Designing a minibinder against the KH-like domain of Der

A phenylalanine, on a face of strands bordered by arginines and lysines, marked the site on the target, the KH-like domain of the GTPase Der from Pelotomaculum thermopropionicum. All structures and binding effects here were computed, not measured, and may be mistaken.

Target sequence: MRISTPGLNALIREAVLRTPPPSDKGRRLKITYAVQGGIKPPKFVLFVNAPDLMHFSYLRYLENQIRAAFGFEGTPIRFVLRKKT

Starting binder: GKEESLKLLKKMIKLLKKSEEAYEIAIQAVEIYESRGEKGVKEVEKMVDPILDILKQDGLKDLAKEVKKVFKKMLKAQ

Folding the sequences together gives this model.
């Protein structure tokens, strides 16, 4: 199953607004763009300012938001973090 | 035109078979352009940088240069 890229980015933007990622030593995780980079299993590539600022609990929150909006019930979801260049 | 731009996007997809993530993004770009045409061009343009970033980060810099050239031709064919 493929999610539209505009739909995915709108979902991520709204999720971040509702529950901002935690800051660490005055730095805040910023997710600049998201794309689906695979389908078996669904894989979401998140371009971020600093991958080391991502917490596993925040990835779980994003996963729950994606499942609520798009489904994937019973299917593992993968995240790949890449630094924005 | 649209037909030439689709040809160029499909050529790009063949070049990207070595990179699963870039290939999948390119498939989405083709689907957007096929369904939305000119209205989808801005979204397709936004997808170019992620593809190039993935290729460069994965050590495929020569392929990234070739893919960039194909995208430029596609955008000029609009």
């Amino acid at each position: 199953m493929r999610i539209s890229t505009p739909g995915l980015n709108a979902l991520i933007r709204e999720a971040v607004l509702r529950t901002p990622p935690p800051s660490d030593k005055g730095r805040r995780l910023k997710i600049t763009y998201a794309v689906q980079g695979g389908i078996k299993p669904p894989k979401f590539v998140l371009f971020v300012n600093a991958p080391d600022l991502m917490h596993f609990s925040y990835l779980r929150y994003l996963e729950n938001q994606i499942r609520a909006a798009f489904g994937f019930e019973g299917t593992p979801i993968r995240f790949v973090l890449r630094k924005k260049t | 035109g649209k037909e030439e731009s689709l040809k160029l996007l499909k050529k790009m997809i063949k070049l990207l078979k070595k990179s699963e993530e870039a290939y999948e993004i390119a498939i989405q770009a083709v689907e957007i352009y096929e369904s939305r045409g000119e209205k989808g061009v801005k979204e397709v343009e936004k997808m170019v940088d992620p593809i190039l970033d993935i290729l460069k980060q994965d050590g495929l810099k020569d392929l990234a240069k070739e893919v960039k050239k194909v995208f430029k031709k596609m955008l000029k064919a609009q």

That phenylalanine, F47, lay against P50 and I54 of the binder's third helix. The second helix ran past target residues V35, G37 and G38, and acidic binder side chains paired with the target's R2, K43 and R82. Each trial was compared with the reference, the best design up to that point.

Trial 1. The substitution E21->D shortened a second-helix glutamate that touched target V45 and formed salt bridges with K43 and R82. Predicted affinity was about the same, and the reference stood. Aspartate kept both bridges while losing V45, suggesting that charge mattered more than length here.

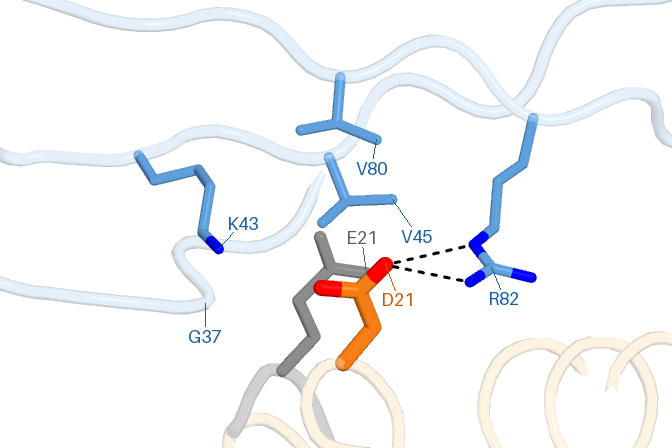
Binder substitution E21->D near target K43, V45 and R82, with the old side chain gray, the new one orange and target residues blue. Throughout, dashed lines are the polar contacts of just the one model drawn; the text counts only contacts that most of the models share.

Trial 2. Q28->N shortened a second-helix amide that hydrogen-bonded to target T5. The variant was neither a better nor a poorer predicted binder and was set aside. Asparagine lay against target R2 and bonded to the backbone of Q36 and G37, apparently an even exchange of polar contacts.

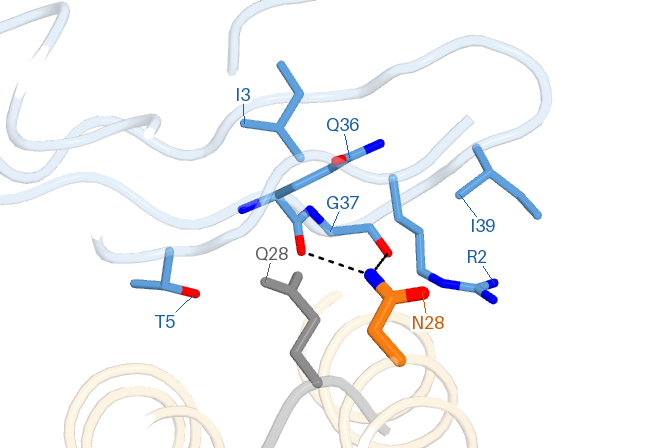
Binder substitution Q28->N with target R2, T5, Q36 and G37.

Trial 3. E24->Y replaced a second-helix glutamate that paired with target R2 and covered G37 and G38, while E43->N changed a third-helix residue touching target P6. Predicted affinity hardly moved, and neither was kept. Tyrosine spread over R2, both glycines and I39, and N43 had no lasting contact. Added packing may have offset the lost salt bridge.

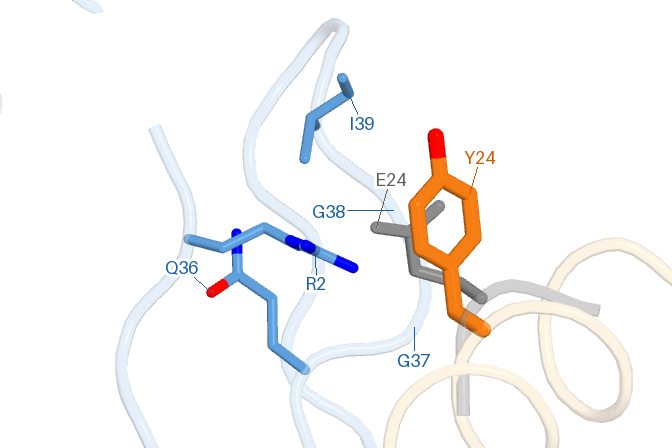
Binder substitution E24->Y with target R2, G37, G38 and I39.

Trial 4. I13->K altered a first-helix position with no regular target contact, and E43->S replaced the glutamate beside target P6. Predicted affinity rose, and both entered the reference. Neither new residue held a target contact, and binder E31 lost its salt bridge to R2, so the contacts did not explain the gain or show which substitution supplied it.

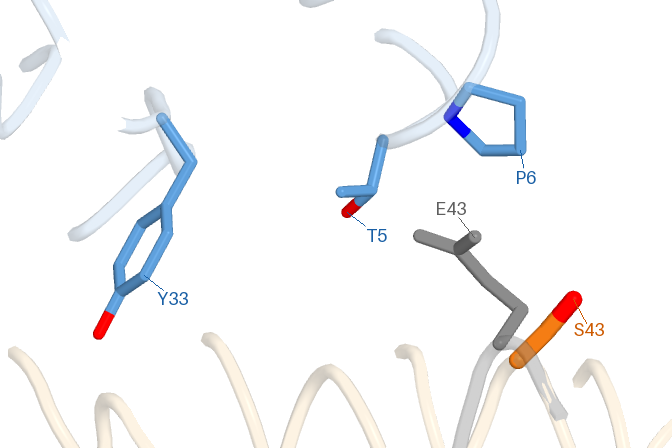
Binder substitution E43->S with target T5, P6 and Y33.

Trial 5. I54->Y put an aromatic ring in place of the isoleucine resting against target F47 and R82. The result was a far poorer predicted binder, which could not be placed reliably on the target. Tyrosine was probably too bulky for the space.

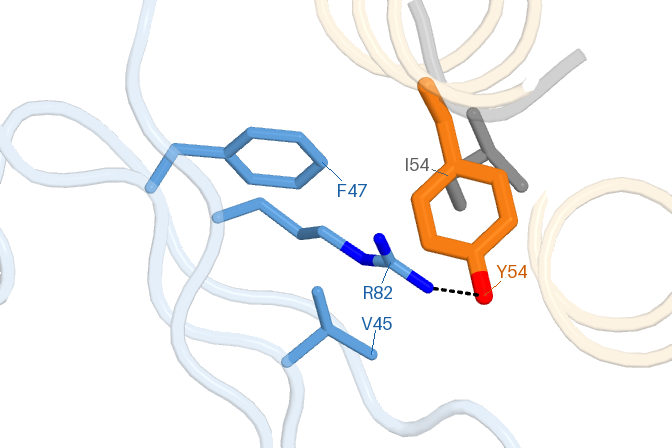
Binder substitution I54->Y with target V45, F47 and R82.

Trial 6. E24->D shortened the glutamate that lay over target G37 and G38 and paired with R2. Predicted affinity fell, and the binding arrangement became uncertain. Since uncharged tyrosine had been tolerated in trial 3, reach across the glycines may have mattered more than charge alone.

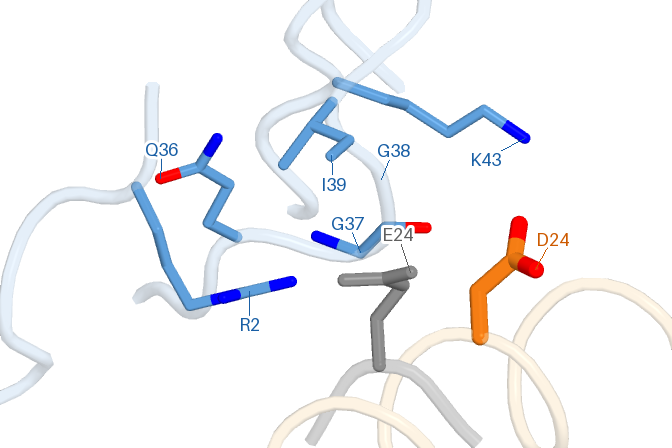
Binder substitution E24->D with target R2, G37, G38 and K43.

Trial 7. M47->Q exchanged a third-helix methionine that only grazed target T5. This gave a better predicted binder and was carried forward. Glutamine hydrogen-bonded to T5, so a polar side chain of similar length seemed to suit the threonine better than a greasy one.

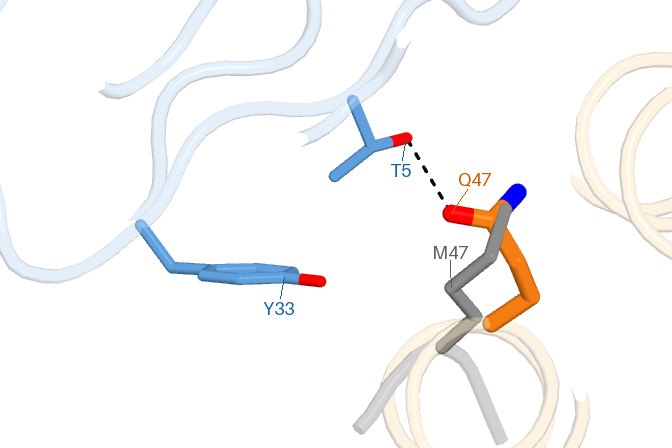
Binder substitution M47->Q with target T5 and Y33.

Trial 8. P50->A replaced the third-helix proline lying against target Y33, V35 and F47. Predicted affinity rose sharply, and alanine joined the reference. It kept all three contacts and added a hydrogen bond from its backbone to Y33, while the binder shifted and E24 took over from E20 in pairing with target K43. Proline lacks the amide hydrogen that a regular helix needs, so alanine probably let the helix settle better against the strands.

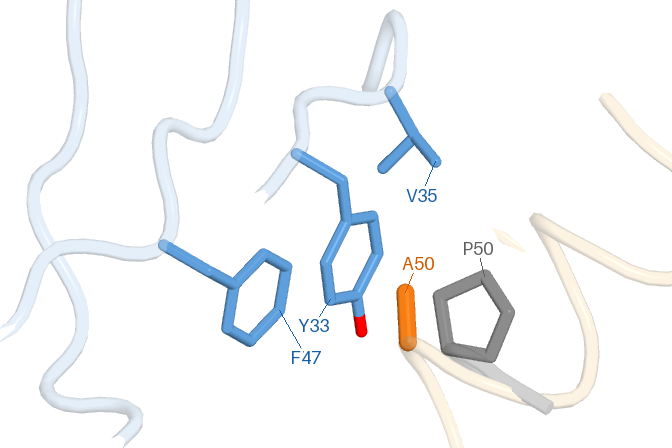
Binder substitution P50->A with target Y33, V35 and F47.

Trial 9. D49->V and D53->V made two third-helix aspartates hydrophobic. D49 only brushed target Y33, whereas D53 hydrogen-bonded to Y33, touched F47 and formed a salt bridge with K84. Predicted affinity fell steeply. V49 remained marginal, and V53 still touched F47 and K84 but made neither polar bond. That loss was a likely cause, although valine's low helix propensity could have hurt at either position.

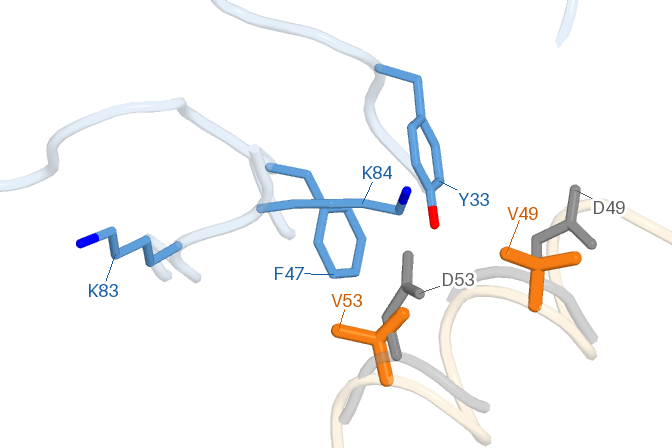
Binder substitutions D49->V and D53->V with target Y33, F47 and K84.

Trial 10. S19->N changed a loop residue with no lasting target contact, and A50->N enlarged the alanine facing target Y33, V35 and F47. The pair made a much poorer predicted binder. No dependable complex emerged. A larger, polar group may have crowded that hydrophobic patch, though the loop substitution was not tested separately.

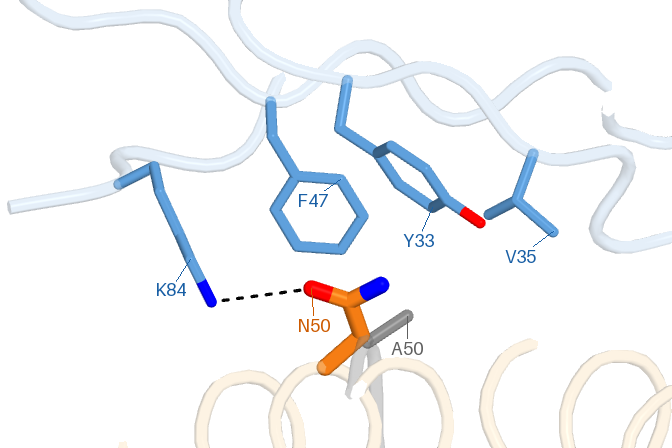
Binder substitution A50->N with target Y33, V35, F47 and K84.

Trial 11. R36->K changed a second-helix residue without a steady target partner, while A50->P restored proline opposite target Y33, V35 and F47. A large fall in predicted affinity followed. The binder shifted, position 50 lost F47 and its backbone bond to Y33, and K36 found no partner. This mirrored trial 8, making proline the likely cause.

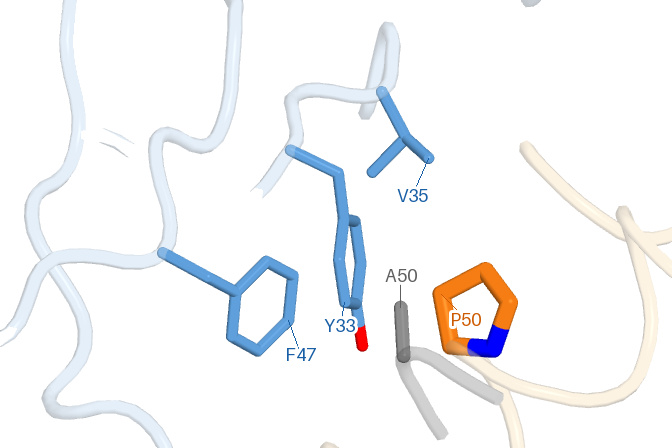
Binder substitution A50->P with target Y33, V35 and F47.

Trial 12. Q28->N was combined with I32->E, both in the second helix. Q28 by then hydrogen-bonded to target R2 and touched G37, and I32 leaned on R2. Predicted affinity rose, and both were kept. The binder moved again: N28 retained the R2 bond, E32 met target P6, and binder E21 regained K43 and V45. Extra negative charge may have suited this basic surface, but Q28->N had been neutral only in an earlier reference, so neither substitution could take sole credit.

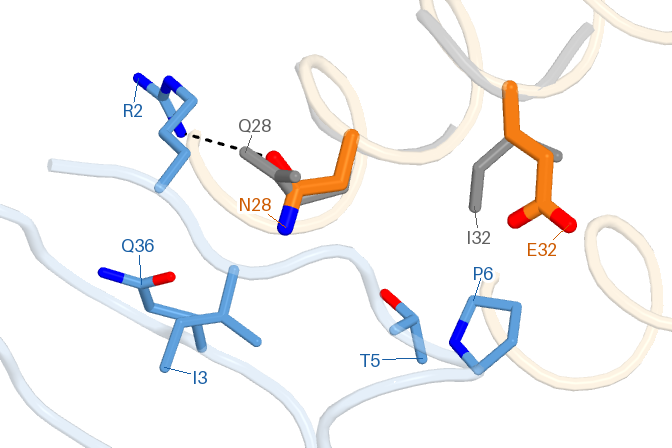
Binder substitutions Q28->N and I32->E with target R2, T5, P6 and Q36, the old binder superimposed on the new pose.

Trial 13. I54->V trimmed one carbon from the side chain touching target F47 and R82. The variant was a slightly poorer predicted binder. Valine still reached R82 but no longer F47, consistent with a small loss of hydrophobic packing.

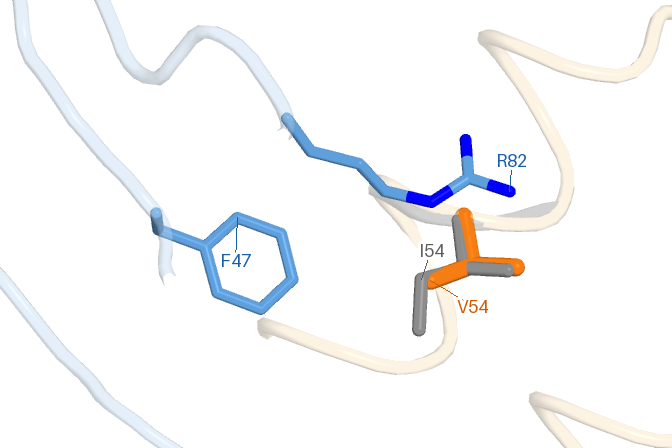
Binder substitution I54->V with target F47 and R82.

Trial 14. I54->Q swapped the same isoleucine, against target F47 and R82, for an amide. Predicted affinity fell a long way, and the binder's placement was unresolved. Together with tyrosine and valine, this suggested that the position needed both a nonpolar side chain and a close fit.

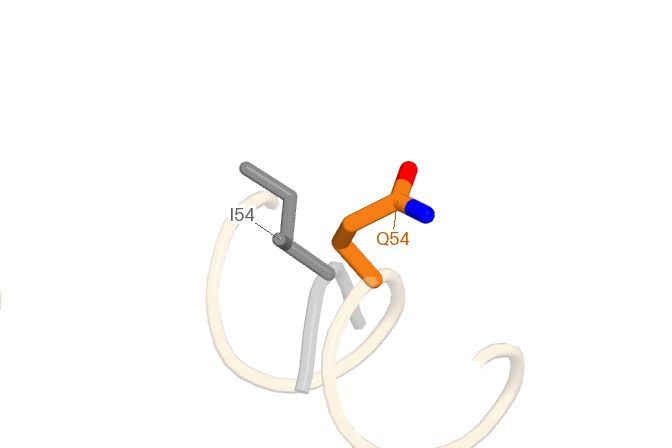
Binder substitution I54->Q, the old binder superimposed on the new pose.

Trial 15. Q57->T shortened a third-helix glutamine that hydrogen-bonded to target R82 and the backbone of K83. Predicted affinity stayed roughly level, and the reference kept glutamine. Threonine made only glancing contact with R82. The lost bonds may have been worth little, as is common where water can replace them.

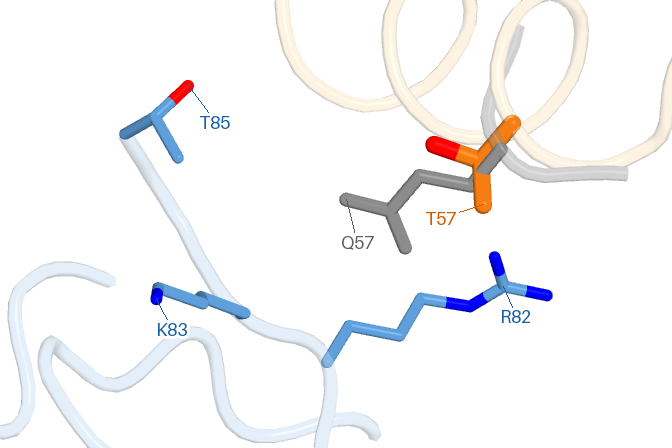
Binder substitution Q57->T with target R82, K83 and T85.

Trial 16. K46->F replaced a third-helix lysine resting on target Y33. It yielded a far poorer predicted binder. Phenylalanine touched target T5, N9 and Y33, but binder A50 lost F47 and binder E21 lost its salt bridge with K43. The ring may have gained local contacts at the expense of the wider fit.

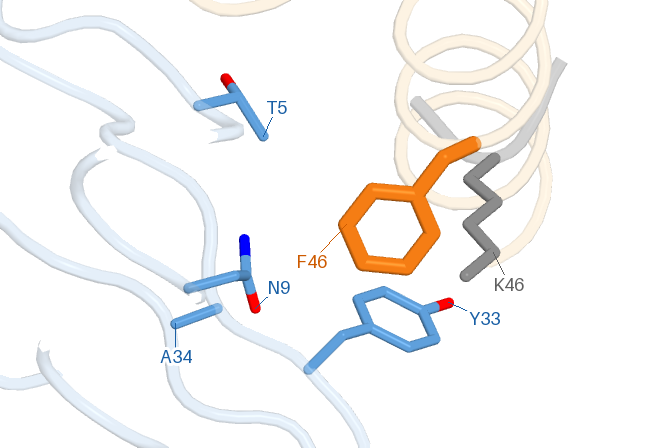
Binder substitution K46->F with target T5, N9, Y33 and A34.

The best design was the reference established in trial 12, carrying I13->K, Q28->N, I32->E, E43->S, M47->Q and P50->A. It was a far better predicted binder than the start, with a confidently modelled interface.

Final binder: GKEESLKLLKKMKKLLKKSEEAYEIAINAVEEYESRGEKGVKSVEKQVDAILDILKQDGLKDLAKEVKKVFKKMLKAQ

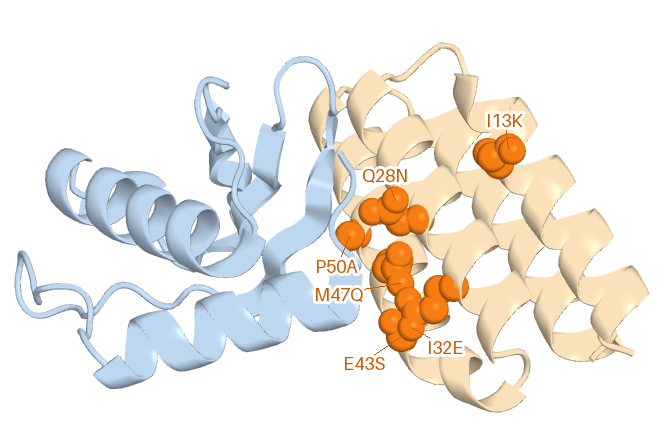
The whole final complex, with the target pale blue, the binder pale orange and side chains that differ from the start as orange spheres.

Overall, the predictions favored a regular helix fitted closely against target Y33 and F47, with a small alanine at binder position 50 and a medium-sized, hydrophobic isoleucine at 54. Around this core they favored polar partners: glutamine at 47 for target T5, an amide at 28 for R2, and acids at 21, 24 and 53 for K43, R82, R2 and K84. Position 21 tolerated a shorter acid and 57 a threonine, while binder D58 paired with R82 but was never varied. The predictions argued against proline and probably asparagine at 50, bulky or polar residues at 54, aspartate at 24, phenylalanine in place of lysine at 46, and paired valines at 49 and 53.